# A minibinder for a Clostridium gp6-like connector protein

The surface this binder covers is a patch of short strands and loops, together with the C-terminal tail, on the phage gp6-like head-tail connector protein from Clostridium. The binder has 63 residues arranged in three helices. All structures are computed, and every effect described rests on a model's assessment of the interface, not on a measurement.

Target sequence: MSLTTVEKVKSYLQISDSSDYTFIQDLVDYVTEQIENYCSRKFDVATYTETHMCKHKCFPRNTPLKSVISVIRDGMPQNQDTDFKIKGNYIQFNDLKGFTMGGSIVYATDNSIETTITYIAGYDTIPNDLAMAATKLAVIEYKDSRENRLGIEQETEGDVRYTYSKKDSEMPLNISRVLDRYRKVSL

Starting binder sequence: SLEELRALLEQAENATPDNADAIIERLEDALEEFMAQGYDQKPYNAIDDARESVQYRFGKARQ

Predicted complex (target, then binder):
């Protein structure tokens, strides 16, 4: 799923040229991937499976959390309400059960337990700030590409490739400030 | 921020009897922020482990 649309990009650019549709769609797909990579997460509604080391709480990488399909701790299936409860965007465990690790009984109060979760998460509607950030990033890429096509016609002075290489760089600051609201911090 | 998190974890590793209570309070505040925001598992684990470690080293967890 894309974070913006060709129509939103074209509206921002104030263009109606239908010959650019496929190119702009490719840019929309490209910036969607850039943003997902920057944020270290997905935004579309899907089923995800993850393994984490958890004591009392497990945090799905992708949010908003919609439902939990299964939770397996140390190979033992867990039951909702008895063994865990969903607390907004994380899973809270009932730590009264022991687990078998290496032939000994251990408890989550003292040990992180290997926990595999399968869950549904994502945005039914992409938040407006995120969609605008994706739109702006696609617009930047479109303008850079457009200048390069015109630059080829104006390339008597020979700096087009220098311009191309300078534009492979970092996420623009005004866009990254928005994306940081969604970004997963990693140690 | 990530830098603030790393500094807090370093302070927790180097905790002393005189500053342990303040460090525990800061770690507990960070955990509450993580629960409100829905952060990634690894940063949460690091803060929670640090809090537990400081509490254990200075005998402060049992109430």
């Amino acid at each position: 799923m894309s974070l913006t649309t060709v129509e939103k990009v074209k509206s921002y650019l104030q263009i109606s040229d239908s010959s650019d549709y496929t190119f702009i769609q490719d840019l929309v797909d490209y910036v969607t991937e850039q943003i997902e990579n920057y944020c270290s997460r997905k935004f579309d509604v899907a089923t995800y499976t993850e393994t984490h080391m958890c004591k009392h709480k497990c945090f799905p990488r992708n949010t908003p959390l919609k439902s939990v399909i299964s939770v397996i701790r140390d190979g033992m299936p867990q039951n909702q309400d008895t063994d865990f409860k969903i607390k907004g965007n994380y899973i809270q465990f009932n730590d009264l059960k022991g687990f078998t690790m290496g032939g000994s009984i251990v408890y989550a109060t003292d040990n992180s337990i290997e926990t595999t979760i399968t869950y549904i998460a994502g945005y039914d509607t992409i938040p407006n700030d995120l969609a605008m950030a994706a739109t702006k990033l696609a617009v930047i890429e479109y303008k850079d590409s457009r200048e390069n096509r015109l630059g080829i016609e104006q390339e008597t002075e020979g700096d087009v490739r220098y311009t191309y290489s300078k534009k492979d760089s970092e996420m623009p600051l005004n866009i990254s400030r928005v994306l940081d609201r969604y970004r997963k911090v990693s140690l | 921020s990530l830098e603030e998190l790393r500094a807090l974890l370093e302070q927790a590793e180097n905790a002393t009897p005189d500053n342990a209570d303040a460090i525990i309070e800061r770690l507990e505040d960070a955990l509450e922020e993580f629960m409100a925001q829905g952060y990634d598992q690894k940063p949460y684990n690091a803060i929670d482990d640090a809090r537990e470690s400081v509490q254990y080293r200075f005998g402060k967890a049992r109430q």

Each mutant is compared with the parent sequence, meaning the best design up to that point. Changes are always in the binder.

## The second and third helices

What happens with alanine in place of Lys42 and glycine in place of Asn45? In the third helix, Lys42 grazes the target's Leu187, and Asn45 hydrogen-bonds to the backbone of its Met53. The mutant is expected to be a much weaker binder and has no reliable pose. Glycine lacks a side chain to make that bond and may loosen the helix, though either change could be responsible.

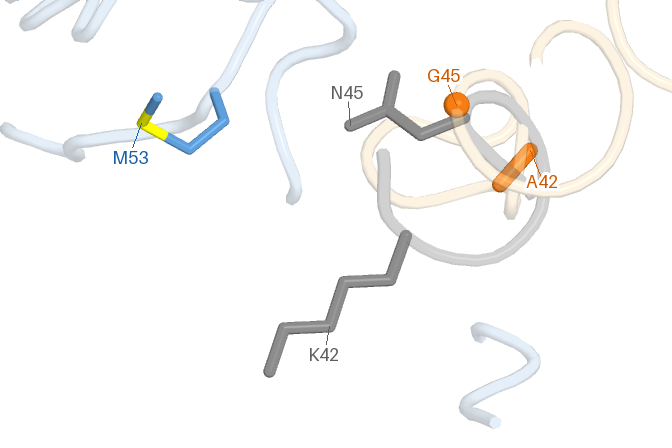
Glycine in place of Asn45 and alanine in place of Lys42, overlaid on the parent's pose near target Met53, with old side chains gray, new ones orange and target residues blue. In every panel, a dashed line is a polar contact in that particular model; some don't hold up in repeat predictions, and the text doesn't count them.

How does the binder fare with isoleucine in place of Met35 and alanine in place of Pro43? Met35, in the second helix, rests against target Lys57, Phe59 and Tyr90, and Pro43, in the third, against Val185 and Leu187. The pair is predicted to strengthen binding and becomes the parent sequence. Ile35 keeps the same partners, while Ala43 retains Leu187. The binder's Leu2, Tyr39 and Asp40 gain contacts with the target's tail, the last through a backbone hydrogen bond to Val185. The tail may settle better, but neither change can be credited alone.

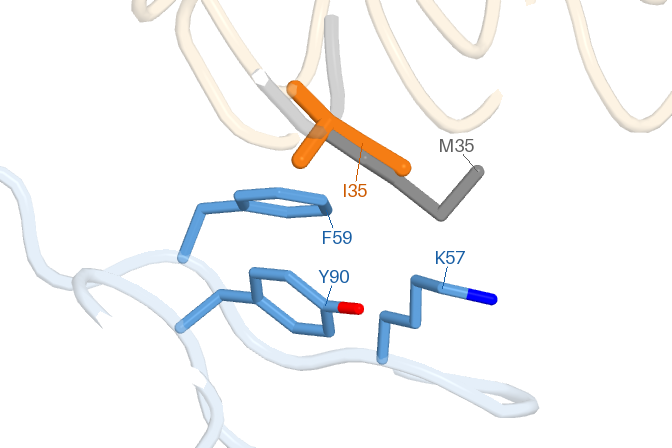
Isoleucine in place of Met35, with target Lys57, Phe59 and Tyr90.

What about histidine in place of Arg6, tyrosine in place of Phe34, leucine in place of Gln41 and lysine in place of Tyr44? Arg6, in the first helix, brushes the target's tail. Phe34 touches target Phe59, and Tyr44 lies against Lys57 and Phe59. Gln41 meets target His52 and Cys54 and hydrogen-bonds to the backbone of Lys57 and Phe59. The set is computed to be highly unfavorable, with no dependable pose. Plausibly, leucine cannot replace glutamine's hydrogen bonds, and lysine brings a like charge near target Lys57.

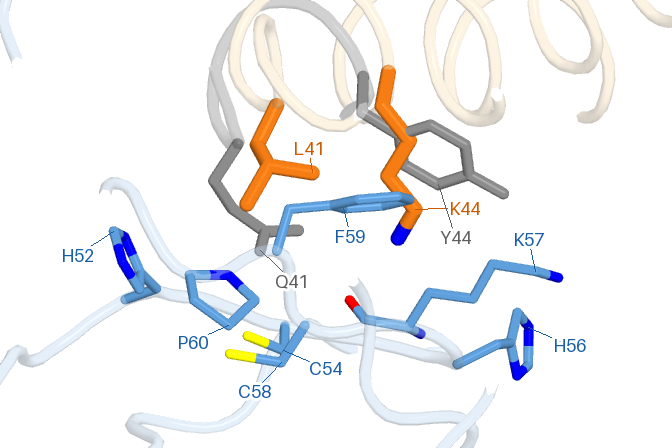
Leucine in place of Gln41 and lysine in place of Tyr44, overlaid on the parent's pose beside target His52, Cys54, Lys57 and Phe59.

What follows from methionine in place of Arg6, isoleucine in place of Tyr39, phenylalanine in place of Asn45 and tryptophan in place of Asp49? Arg6 skims the target's tail, loop residue Tyr39 leans on its Val185, Asn45 bonds to its Met53, and Asp49 forms a salt bridge with its Lys55. Together these are expected to hurt badly, and the model finds no convincing pose. Trading two polar partners for bulky rings is a likely cause.

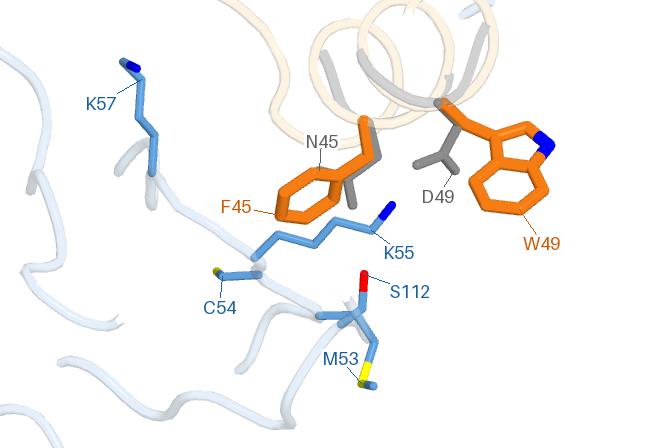
Phenylalanine in place of Asn45 and tryptophan in place of Asp49, overlaid on the parent's pose near target Met53 and Lys55.

## The binder's loop and the target's tail

What does valine in place of Tyr39 do alone? The tyrosine sits between the second and third helices, against target Val185. The change is predicted to strengthen binding and is carried forward. Val39 touches both Phe59 and Val185 of the target. Binder Gly38 gains a backbone hydrogen bond with Val185, and Phe34 and Ala43 gain tail contacts, although Asp40 loses a hydrogen bond to Ser186. A compact nonpolar side chain probably lets loop and tail lie closer.

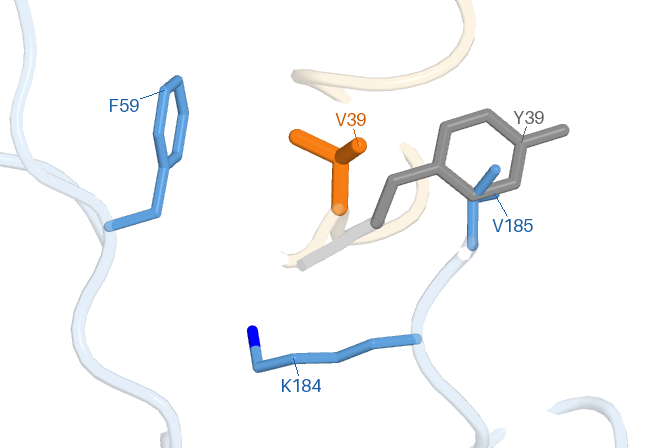
Valine in place of Tyr39, with target Phe59, Lys184 and Val185.

What comes of lysine in place of Asp40, aspartate in place of both Asn45 and Glu52, and proline in place of Arg62? Asp40 touches target Ser186 and pairs with the Val185 backbone, Asn45 bonds to Met53, and Glu52 forms a salt bridge with Lys55. Arg62 has no lasting contact. This mutant is expected to be a weaker binder. Lys40 adds contacts with target Ser40 and Lys184, but Asp45 only grazes Met53, and neither Asp52 nor Pro62 engages the target. Aspartate may be unable to donate the hydrogen bond at 45 and too short at 52.

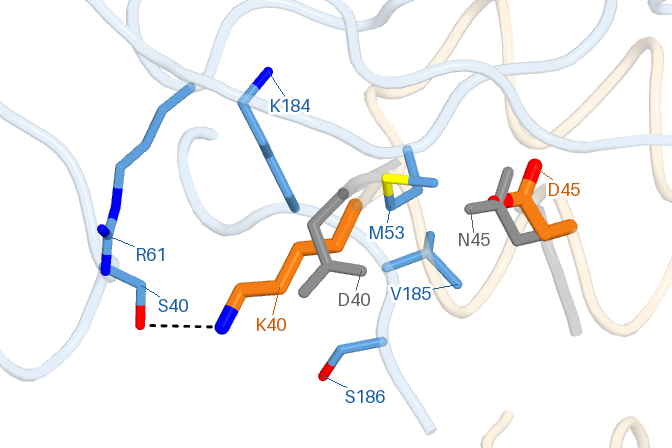
Lysine in place of Asp40 and aspartate in place of Asn45, with target Ser40, Met53 and Lys184 to Ser186.

What is the effect of isoleucine in place of Ala43, which nestles against target Ser186 and Leu187? It is computed to be unfavorable. Ile43 touches Val185 and Ser186, and binder Asp40 gains a salt bridge with target Arg61. However, Leu5 and Phe34 lose tail contacts, and Gly38 loses its backbone bond. The extra bulk seems to displace the tail.

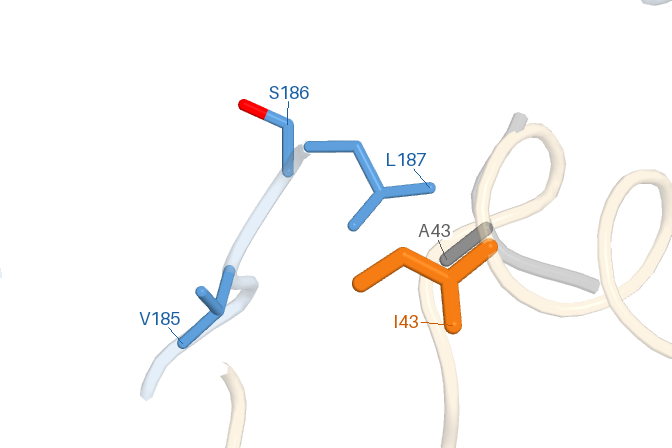
Isoleucine in place of Ala43, with target Val185, Ser186 and Leu187.

How do asparagine in place of Val39 and threonine in place of Asp49 play out? Val39 contacts target Phe59 and Val185, while Asp49 pairs with Lys55. They are predicted to weaken binding greatly. Asn39 touches Lys184 and hydrogen-bonds to Val185, and Asp40 reaches Arg61, but binder Gly38 and Asp40 lose their backbone bonds. Thr49 makes no stable contact. Both the disturbed loop and the missing salt bridge may contribute.

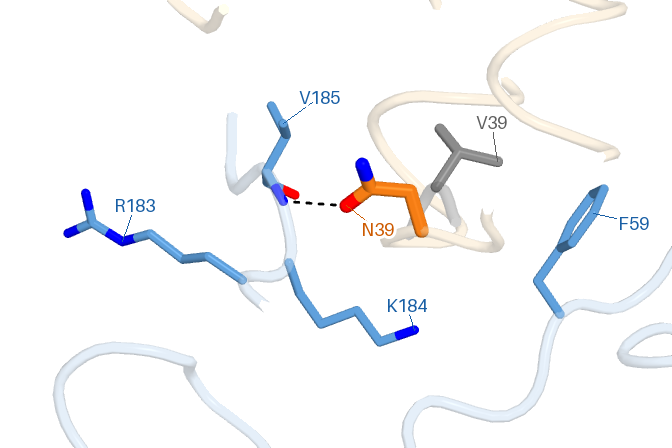
Asparagine in place of Val39, with target Phe59 and Arg183 to Val185.

What results from tyrosine in place of Arg6 and glutamate in place of Asp48? Arg6 lightly touches target Leu187, and Asp48, in the third helix, has no consistent partner. The pair is computed to be neutral, so the parent sequence stays. Tyr6 rests on Leu187 and Glu48 hydrogen-bonds to target His56, but these contacts apparently add little.

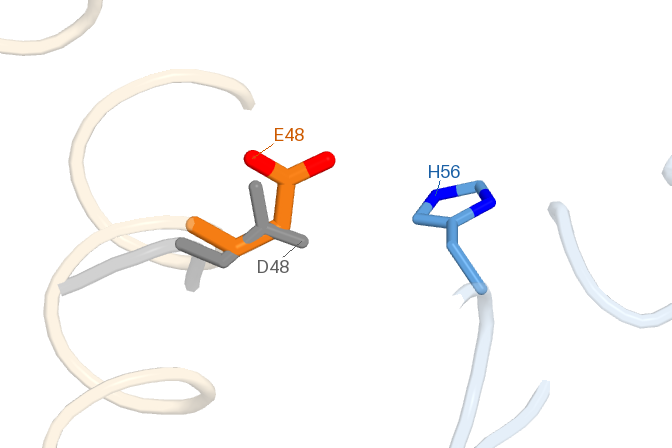
Glutamate in place of Asp48, with target His56.

And methionine in place of Val39, the residue lying against target Phe59 and Val185? This is expected to hurt. Met39 merely brushes Phe59, the Gly38 backbone bond disappears, and Ala43 leaves target Ser186. Being nonpolar seems insufficient here, since valine is favored over both longer side chains tested alone.

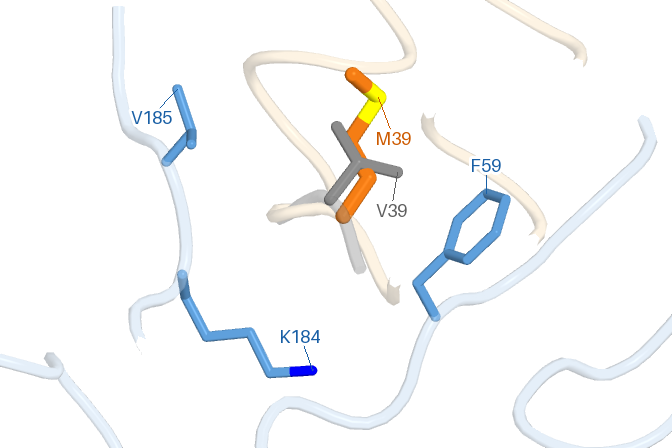
Methionine in place of Val39, with target Phe59, Lys184 and Val185.

## Around the target's last residue

What happens with tyrosine in place of Arg6 and lysine in place of Ala46? Both original residues just reach target Leu187. Binding is predicted to stay about the same. Both replacements lie against that leucine, suggesting that more contact with it is not enough.

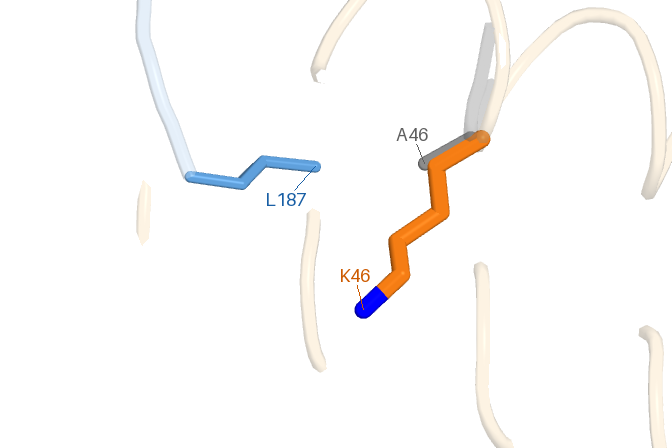
Lysine in place of Ala46, with target Leu187.

What about lysine in place of Leu2, glutamate in place of Ala43, glutamine in place of Asn45 and serine in place of Ala46? Leu2 and Ala43 rest on the target's tail, Ala46 grazes it, and Asn45 bonds to Met53. The mutant is expected to be a far weaker binder. Lys2 and Glu43 still touch Leu187, with Glu43 bonding to its backbone, but Ser46 loses contact and Gln45 loses the Met53 bond. Binder Val39 and Asp40 also let go of Val185. Crowding at 43 and excess length at 45 are possible explanations.

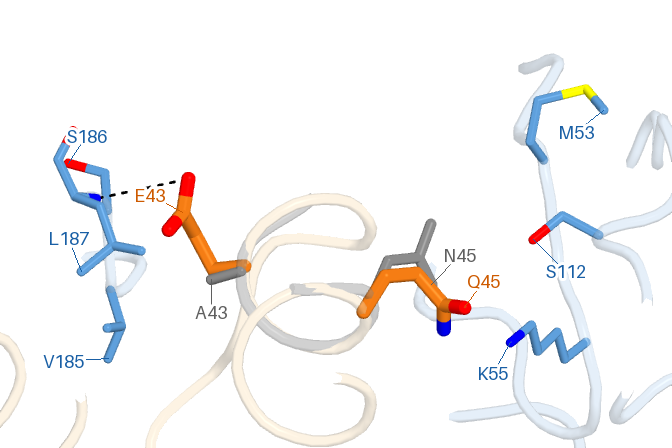
Glutamate in place of Ala43 and glutamine in place of Asn45, with target Met53, Lys55 and Val185 to Leu187.

How does tyrosine in place of Arg6 combine with glutamate in place of Lys42? Arg6 skims target Leu187, and Lys42 has no persistent contact in this parent. The combination is expected to make little difference. Tyr6 again meets Leu187, while Glu42 stays free, which may explain why reversing the charge is tolerated.

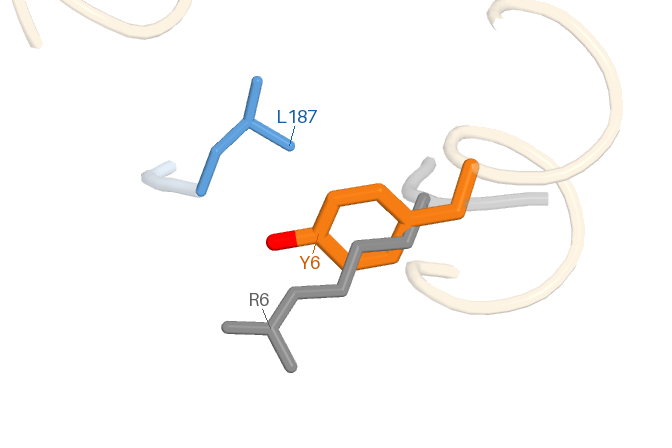
Tyrosine in place of Arg6, with target Leu187.

## The binder's C-terminus and the Phe59 patch

What does threonine in place of Gln63 do, at a chain end with no regular target contact? It is computed to be neutral. Thr63 likewise stays clear of the target.

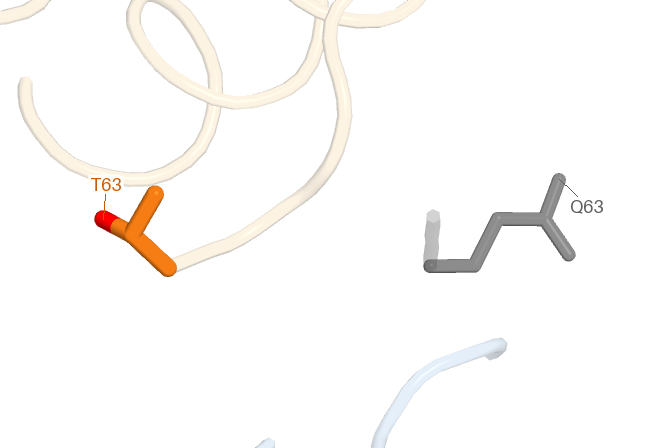
Threonine in place of Gln63, with the old binder overlaid on the new pose and no target residue close enough to draw.

What if threonine in place of Gln63 comes with glutamine in place of Tyr44, whose ring lies against target Lys57 and Phe59? This is predicted to weaken binding sharply. Gln44 keeps Phe59 but loses Lys57, and Thr63 still touches nothing. Because the threonine is neutral alone, the missing ring is the likely cause.

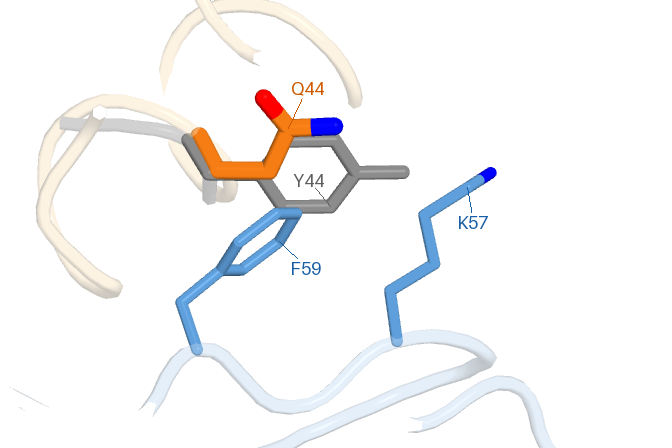
Glutamine in place of Tyr44, with target Lys57 and Phe59.

What comes of tyrosine in place of Arg6, leucine in place of Phe34, threonine in place of Asp40 and tryptophan in place of Tyr44? On the target, Arg6 grazes Leu187, Phe34 touches Val185, Asp40 engages Val185 and Ser186, and Tyr44 covers Lys57 and Phe59. The set is expected to help and is kept. Tyr6 rests on Leu187, and Leu34 and Trp44 retain their predecessors' partners. Thr40 adds contact with Arg61 and another hydrogen bond to the Val185 backbone, while binder Ile47 now reaches Leu187. The broader ring and added bond may both contribute, but neither is tested alone.

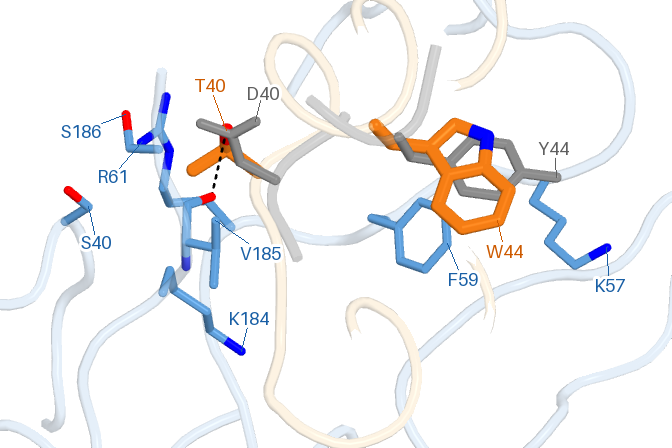
Threonine in place of Asp40 and tryptophan in place of Tyr44, with target Lys57, Phe59, Arg61, Val185 and Ser186.

## What this target wants from a binder

That last mutant is the best overall. It has a confidently modelled interface and is expected to be a much stronger binder than the starting design.

Final binder sequence: SLEELYALLEQAENATPDNADAIIERLEDALEELIAQGVTQKAWNAIDDARESVQYRFGKARQ

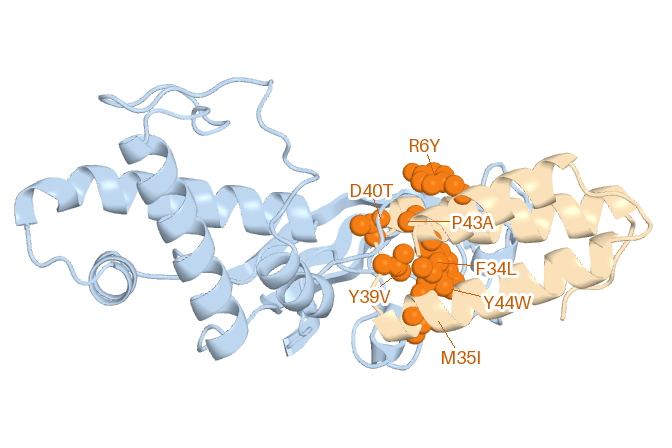
The final complex, with the target pale blue, the binder pale orange and side chains that differ from the start as orange spheres.

Along the target's tail, the predictions favor compact valine at binder position 39 and small alanine at 43, with the backbone at 38 and 40 hydrogen-bonded to target Val185. Threonine fits at 40, and nonpolar contacts from 5, 6, 34 and 47 surround target Val185 and Leu187.

Against target Lys57 and Phe59, they favor an aromatic ring at 44, supported by a nonpolar residue at 35. They also favor keeping Gln41 and Asn45 as partners for the target's backbone, and Asp49 and Glu52 opposite its Lys55, although these four are only changed alongside others.

The predictions argue against bulk at 43, long side chains at 39, losing the ring at 44, and giving up those polar anchors. Added contacts at the rim appear to offer little by themselves.